# Refining a minibinder against a RinA-family phage activator

A surface that mixes oily side chains with charged ones sets a binder two chemical tasks: covering the nonpolar patches, and offering partners to any polar groups it shields from water. Our target, a RinA-family phage transcriptional activator from Carnobacteriaceae, presents such a mixture across its helices and a loop. The binder is a 67-residue miniprotein. All structures and effects here come from comparing computer predictions, not from measurement.

Target sequence: MEYNFKELEKMLAKYKWYLKESKLIELAIRNPMREVDENIGGGKSSNQHVDESTLRTLIKLDEDETLNKYLSIGFAIEKTYAELPQYLQEAMTEFYINRHGTYRGHAKRVSAKLNIDVSTLYRWREKIVNSFYNNLKENK

Starting binder: SEVARLRAEVADLRRQIQALLNKLAAQGDESLKQFIISHDIRPTLRKLLRVKRRLAAVEEATGEPPQ

Here is the predicted structure of the unmutated complex.
């Protein structure tokens, strides 16, 4: 499965969206009554087998192709961040993760904030994207 | 017997999944919860399903009744 540079950048920019959508899909598969009314403090035992109803739910979560895709992308983004040197972690956060508002002039605003020129930011973006692409391939 | 060994392995994997679910319930960090679900529970679940399939095949081949 091949992604071009622009597609990989869009995926990085949607990190928070992938996390949110993953949670929504998980909740839709689990019992919709997951709120405080769940009997969280009762009935659990550290030595018991997982029951069949819970096992069937886990199988449904594991089989959901959309959930698996979003979790894989989210994990690859997190792994990319953890592996990068601090200056690229900061650039990844500013350019992709915390991107908000208008996209016009975004590279100029981020390069100014990081105190680098735009061409240097582009080179750093390439390093981040290449690391992310490698981590996406390893998830497969 | 091979059936007895596989049945014991199934029981152990089901206990492991329950232990991971208990660990998840005790975890307050939402990011760590997602990691446990996706990267600890999922491989254990997939191993359980492989072992259950192997057990069913051995039960059929030897005439042992399913549990």
């Amino acid at each position: 499965m091949e992604y071009n540079f622009k597609e990989l950048e869009k995926m990085l920019a949607k990190y928070k969206w992938y996390l949110k959508e993953s949670k929504l899909i998980e909740l839709a598969i689990r019992n919709p009554m997951r709120e405080v009314d769940e009997n969280i403090g009762g009935g659990k035992s550290s030595n018991q087998h997982v029951d069949e109803s819970t096992l069937r739910t886990l199988i449904k979560l594991d089989e959901d192709e959309t959930l698996n895709k979003y979790l894989s992308i989210g994990f690859a983004i997190e792994k990319t961040y953890a592996e990068l040197p601090q200056y690229l972690q900061e650039a990844m956060t500013e350019f992709y993760i915390n991107r908000h508002g208008t996209y016009r002039g975004h590279a100029k605003r981020v390069s100014a904030k990081l105190n680098i020129d735009v061409s240097t930011l582009y080179r750093w973006r390439e390093k981040i994207v290449n690391s992310f692409y490698n981590n996406l391939k390893e998830n497969k | 017997s091979e059936v007895a060994r596989l049945r014991a392995e199934v029981a152990d994997l089901r206990r492991q999944i329950q232990a991971l679910l208990n660990k998840l319930a005790a975890q307050g960090d939402e990011s760590l919860k997602q990691f446990i679900i996706s990267h600890d529970i999922r491989p254990t679940l997939r191993k359980l399903l492989r072992v259950k399939r192997r057990l069913a095949a051995v039960e059929e081949a030897t005439g042992e009744p399913p549990q």

At the outset, Arg14, Arg15, Ile17 and Gln18 in the binder's first helix meet the target's loop from Gln48 to Val50. In the second helix, Leu45, Leu48 and Leu49 cover the target's Leu55, Leu58 and Ile59, while Arg42 and Arg46 pair with its Asp62. Each candidate makes one or more replacements in the working design, the best binder so far, and is compared with it.

## Q18L

Q18L leaves the binder's predicted hold on the target looser. Gln18, in the first helix, lies against the target's Gln48, His49 and Val50. Leucine swaps its amide for a branched hydrocarbon that may suit this partly polar loop less well, but the candidate has no reliable pose to confirm that. Gln18 stays.

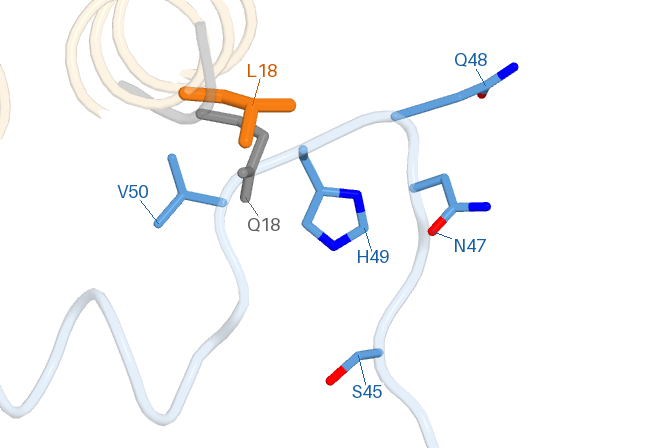
Q18L near the target's Gln48, His49 and Val50, with the old side chain in gray, the new one in orange and target residues in blue. The close-ups each come from a single predicted structure, whose polar contacts are dashed; the text goes by what most predictions agree on, which may be fewer bonds.

## L45M

Assuming the binder acquires L45M, the complex is expected to be less stable. Leu45, in the second helix, rests on the target's Leu58, Ile59 and Asp62. Methionine is also nonpolar, but longer and more flexible, so it may fit less snugly. The model cannot place this candidate with confidence, and leucine is retained.

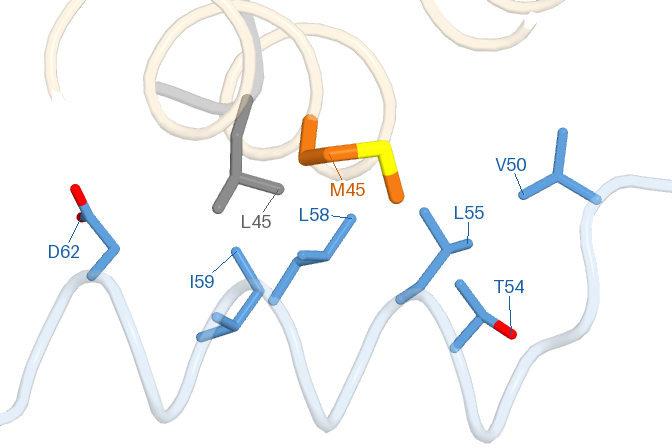
L45M beside the target's Leu58, Ile59 and Asp62.

## K33S

With K33S, computed binding comes out stronger than for the working design. Lys33, in the binder's connecting loop, has no consistent partner. Ser33 hydrogen-bonds to the target's Glu26, both directly and through the backbone, and touches its Leu71. A short polar side chain plausibly lets the loop approach more closely. K33S enters the working design.

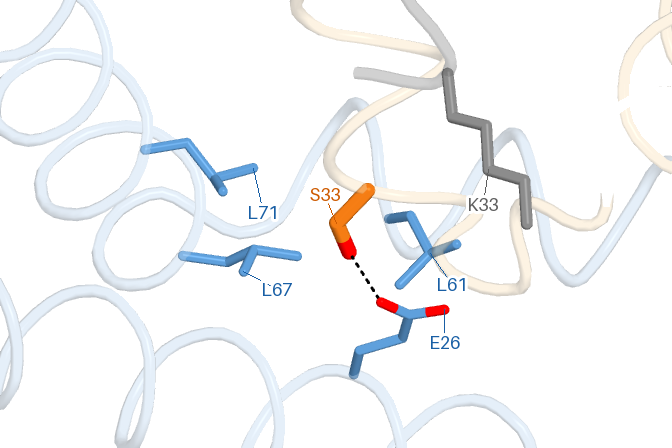
K33S near the target's Glu26 and Leu71, with the old binder superimposed on the new pose.

## R15Y and L49W

Together, R15Y and L49W leave the modelled hold far looser. Arg15 hydrogen-bonds to the target's His49, and Leu49, in the second helix, contacts its Ile59. Aromatic rings could crowd either spot, but with no dependable pose, neither replacement can be singled out. Both are dropped.

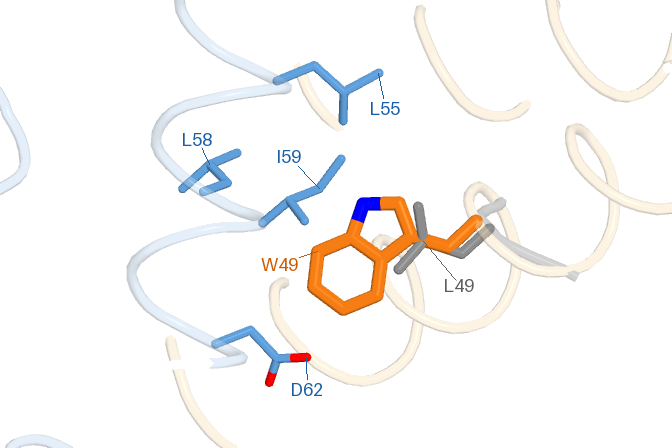
L49W near the target's Leu55 and Ile59, with the variant overlaid on the earlier design's pose.

## L32I and R42K

If the binder takes on L32I and R42K, the complex is predicted to be much less stable. Leu32, in the loop, touches the target's Arg30, Leu58 and Leu61, while Arg42 forms a salt bridge with its Asp62 and a hydrogen bond with its Asn68. Isoleucine branches nearer the backbone, and lysine lacks arginine's broad hydrogen-bonding head. Either could matter, as the candidate's placement is uncertain. Neither is kept.

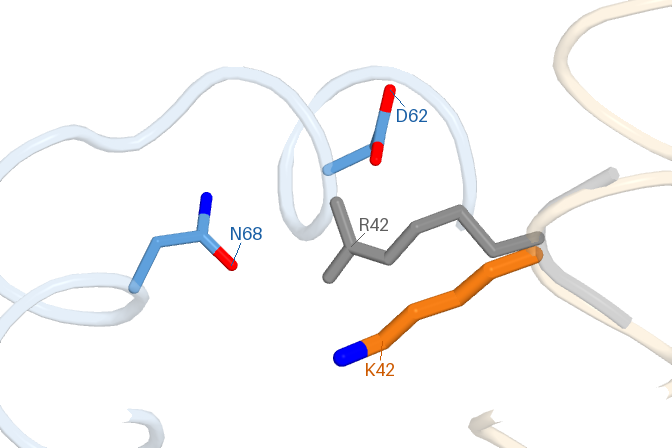
R42K by the target's Asp62 and Asn68, with the variant overlaid on the earlier design's pose.

## Q34F and I36L

With Q34F and I36L, predicted binding comes out stronger. Near the start of the second helix, Gln34 only grazes the target's Leu19 and Glu78, whereas Phe34 settles against its Glu26 and Leu71. Ile36 touches the target's Leu58 and Leu61, but Leu36 has no steady partner. The ring's added burial may outweigh that loss, though the two effects cannot be separated. Both are carried forward.

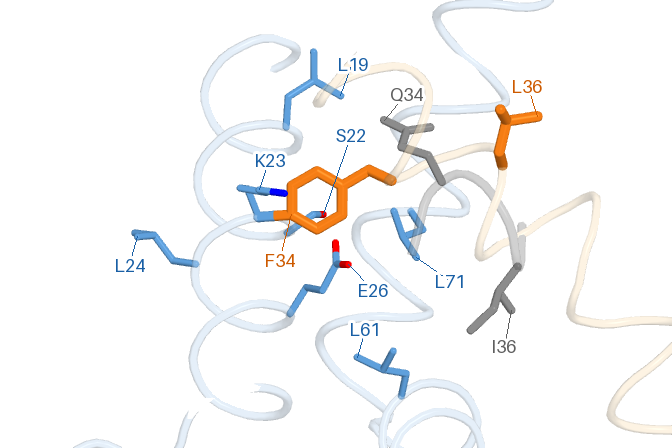
Q34F and I36L among the target's Leu19, Glu26, Leu61 and Leu71.

## R14V

R14V loosens the predicted hold considerably. Arg14 lies along the target's His49 and Val50, hydrogen-bonds to both, and forms a salt bridge with its Glu52. Valine has neither the reach nor the charge for that role, a likely reason why no credible pose emerges. Arg14 remains.

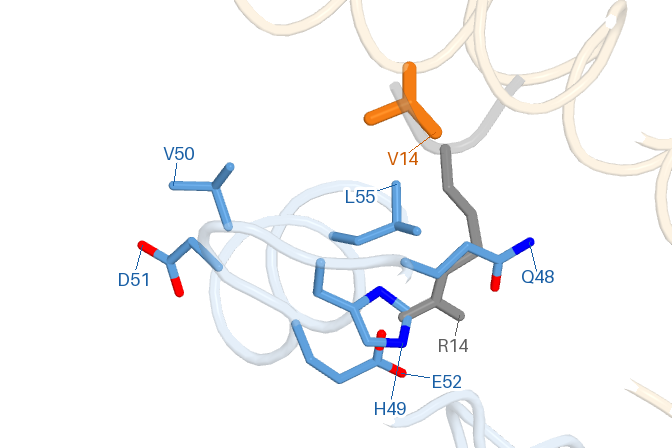
R14V near the target's His49, Val50 and Glu52.

## R15E and F34H

Given R15E and F34H, the complex should be about as stable as before, by the model's estimate. Arg15 rests on the target's His49, while Glu15 merely brushes its Gln48 and His49. His34 exchanges phenylalanine's contacts with the target's Glu26 and Leu71 for one with its Phe75. Both positions seem tolerant, unless the effects cancel. The working design is unchanged.

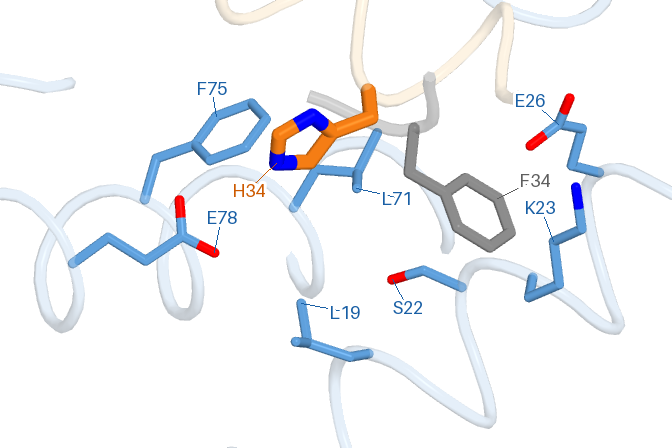
F34H near the target's Glu26, Leu71 and Phe75.

## R14Y and R46H

With R14Y and R46H, computed binding comes out far weaker. Tyr14 hydrogen-bonds to the target's Glu52 and touches its Leu55, but gives up arginine's grip on His49 and Val50. His46 turns a salt bridge with the target's Asp62 into a hydrogen bond. The binder shifts, bringing Phe34 onto the target's Tyr15, Tyr18 and Leu19, which apparently cannot repay the lost loop contacts and charge pairs. The pair is discarded.

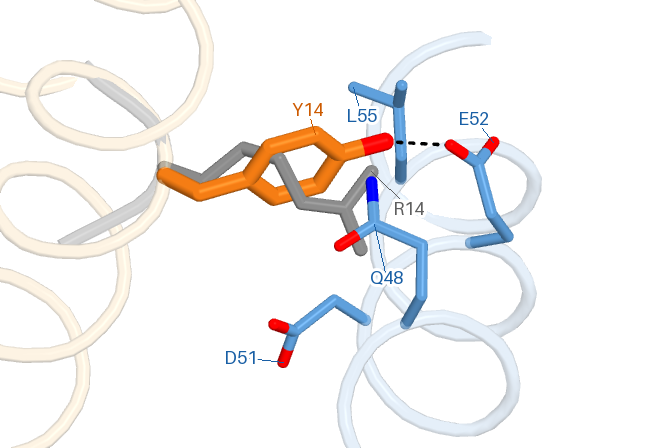
R14Y near the target's Glu52 and Leu55, with the old binder superimposed on the new pose.

## Q18H and F34D

Q18H and F34D leave the predicted hold much looser. His18 trades glutamine's fit along the target's loop for a hydrogen bond to its Asp51. Asp34 pairs with the target's Lys23 in place of the ring's contacts. As the binder moves, Arg14 loses its hydrogen bonds to the target's Val50, suggesting that the new polar links come at the expense of the loop anchor. Neither replacement is adopted.

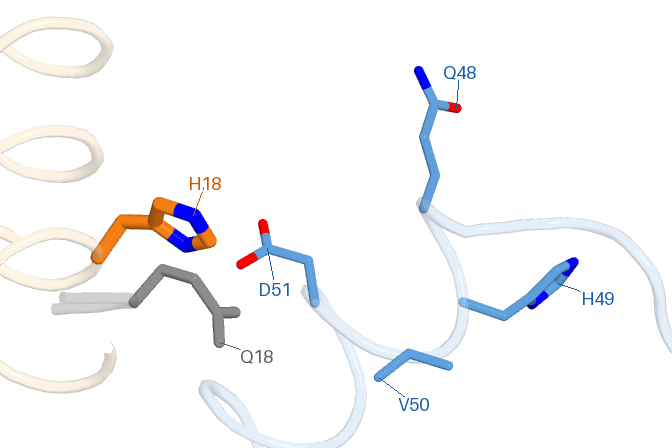
Q18H beside the target's Gln48, His49, Val50 and Asp51.

## A11Y and R14A

Assuming the binder acquires A11Y and R14A, the modelled complex is less stable. In a shifted pose, Tyr11 covers the target's His49, which Ala11 hardly reaches. Ala14 preserves the backbone hydrogen bond to the target's Val50 but cannot pair with its Glu52. That missing charge is a plausible cost, and the working design stands.

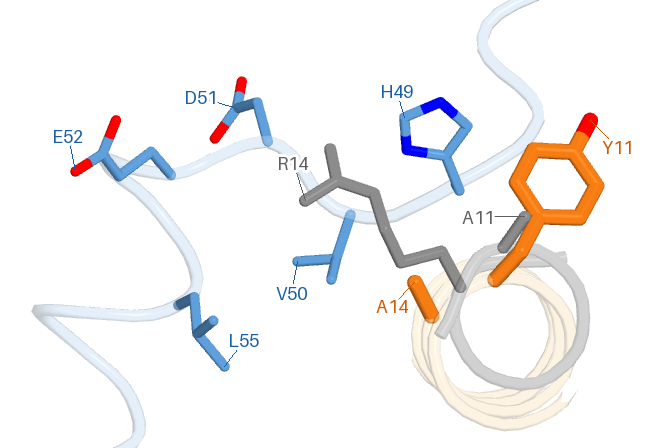
A11Y and R14A near the target's His49, Val50 and Glu52.

## R14K and S38V

With R14K and S38V, predicted binding comes out stronger. Lys14 sheds arginine's side-chain hydrogen bonds to the loop, yet still lies along the target's His49 and Val50, keeps the backbone hydrogen bond and pairs with Glu52. In the second helix, Val38 makes nonpolar contact with the target's Leu71, which serine only skims.

The pose also shifts, placing the binder's Leu32 against the target's Tyr15 and Tyr81, and Phe34 against its Leu19. The gain may come from either replacement or from this new seating, and both join the working design.

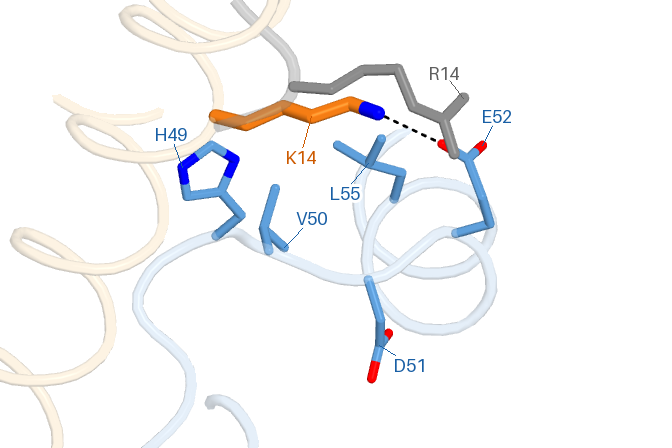
R14K beside the target's His49, Val50 and Glu52.

## A25F and E60K

A25F and E60K leave the computed hold looser. Phe25, in the first helix, reaches the target's Gly42 and Gly43, where alanine has no regular contact. Position 60, in the second helix, stays clear of the target with either charge. The contacts do not explain the decline, and both replacements are set aside.

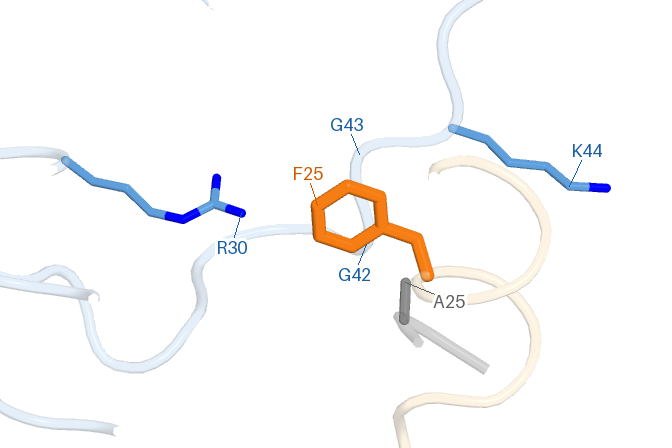
A25F near the target's Gly42 and Gly43.

## L36A

Should the binder acquire L36A, the complex is predicted to be about as stable as before. In the current pose, Leu36 touches the target's Phe75, Glu78 and Lys79. Alanine retains the Phe75 contact and a backbone hydrogen bond to Glu78, and the binder's Ser33 gains one to the same glutamate. The backbone may matter more here than side-chain size. Leu36 stays.

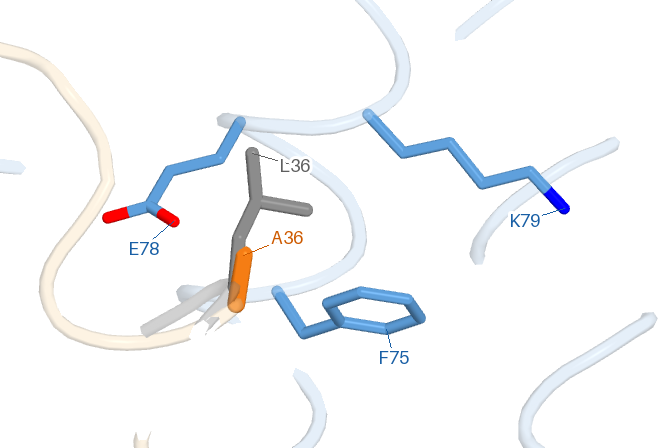
L36A beside the target's Phe75, Glu78 and Lys79.

## A25F and D29G

With A25F and D29G, modelled binding comes out about equal to that of the working design. This time Phe25 meets the target's Glu26, Ile29 and Arg30. Gly29, replacing a loop aspartate with no steady partner, grazes its Leu19 and Lys23. The ring's differing partners across candidates suggest that it has no defined pocket. Neither replacement is kept.

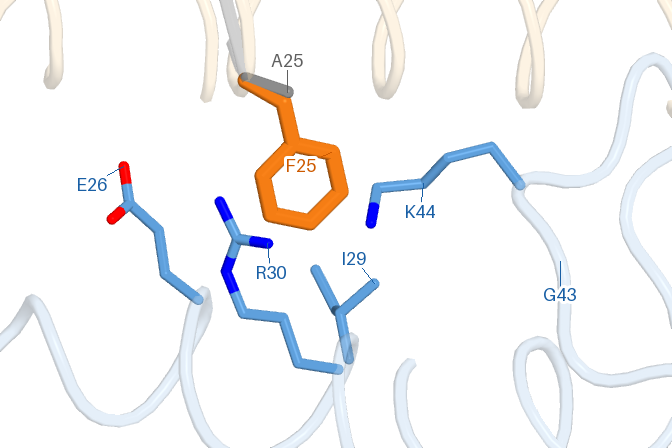
A25F near the target's Glu26, Ile29 and Arg30.

## A11T and L24T

A11T and L24T slacken the predicted hold. Thr11 makes fuller contact than alanine with the target's His49, position 24 stays off the interface, and the binder's Leu21 loses the target's Leu58. Threonine favors helices less than alanine or leucine, so the first helix may suffer, though the contacts leave the cause open. Both are rejected.

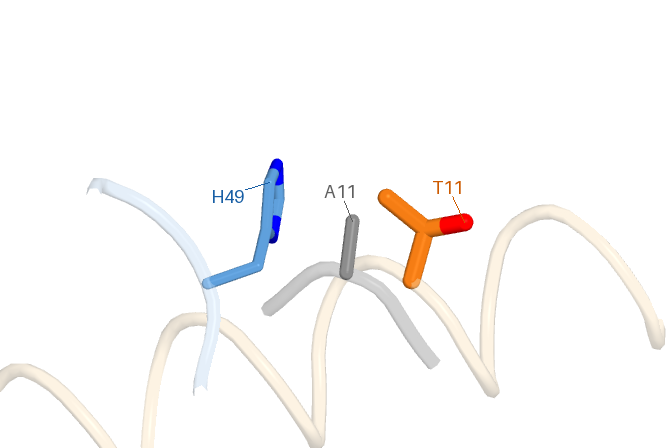
A11T beside the target's His49.

## D12S and P43K

Once the binder carries D12S and P43K, the complex is expected to be more stable. Neither position has a steady target contact, before or after. Elsewhere, Arg15 gains the target's Asn47 and the Ser33 backbone bonds to its Glu78, while Leu21 leaves its Leu58 and Lys52 loses a salt bridge to its Glu52. The benefit looks indirect: removing a proline could regularize the second helix, and both replacements make the binder's net charge more positive. Both are carried forward.

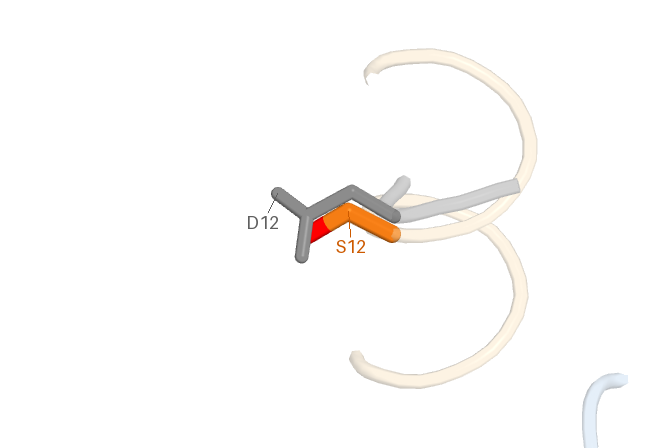
D12S, with no target residue close enough to be drawn.

## F34N and R46S

With F34N and R46S, computed binding comes out essentially unchanged. Asn34 loses phenylalanine's contact with the target's Lys23 but still touches its Leu19 and makes the backbone hydrogen bond to Glu78. Ser46 gives up the salt bridge to the target's Asp62, perhaps affordable because the binder's Arg42 is available to pair with it. The working design stays as it is.

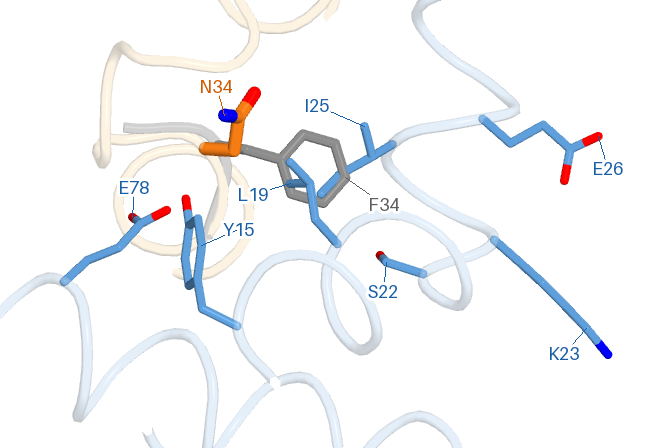
F34N near the target's Leu19, Lys23 and Glu78.

## F34L and F35V

F34L and F35V leave the predicted hold looser. Phe35, early in the second helix, fills a pocket lined by the target's Tyr15, Tyr18, Leu19, Ser22, Leu71, Gly74, Phe75 and Glu78. Valine no longer reaches the tyrosines or serine, Leu34 keeps only its backbone bond to Glu78, and the pose shifts. Since position 34 tolerates asparagine in another pairing, an underfilled pocket is the likelier cause, although F35V is not tested alone. Both phenylalanines stay.

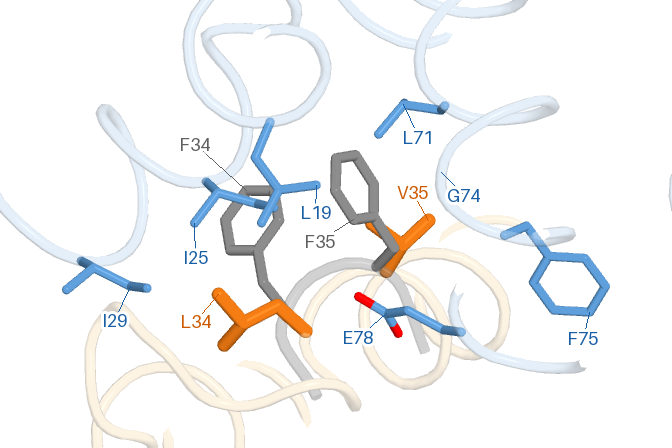
F34L and F35V near the target's Leu19, Leu71, Phe75 and Glu78.

## The resulting design

The best design overall carries D12S, R14K, K33S, Q34F, I36L, S38V and P43K. Its interface is modelled with confidence, and its predicted binding is far better than that of the starting binder.

Final binder: SEVARLRAEVASLKRQIQALLNKLAAQGDESLSFFLIVHDIRKTLRKLLRVKRRLAAVEEATGEPPQ

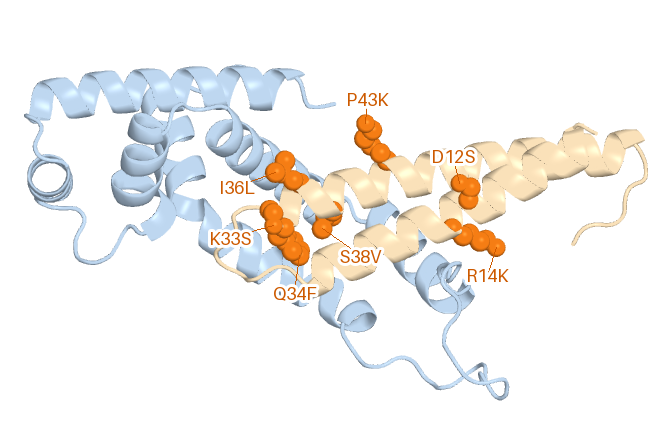
The whole final complex, with the target in pale blue, the binder in pale orange and side chains that differ from the start as orange spheres.

## What this target wants from a binder

At the target's His49, Val50 and Glu52, the predictions favor a long, positively charged side chain at binder position 14, either lysine or arginine, with Gln18 lying along the loop. Every candidate that removes that charge or replaces Gln18 fares worse.

Between the target's helices, they favor a large aromatic at position 35, flanked by nonpolar Leu32 and Val38. Binder positions 33 to 36 offer backbone hydrogen bonds to the target's Glu78, and the side chains at 34 and 36 appear more forgiving.

Along the target's Leu55, Leu58 and Ile59, the predictions favor keeping the binder's leucines at 45, 48 and 49, with Arg42 reaching the target's Asp62 and Asn68. Arg46 seems less important. They discourage methionine at 45 and, on evidence from paired replacements only, valine at 35, lysine at 42 and tryptophan at 49. Extra contacts at positions 11 and 25 bring no predicted gain in the pairings tried, so preserving the loop anchor and filling the aromatic pocket come first.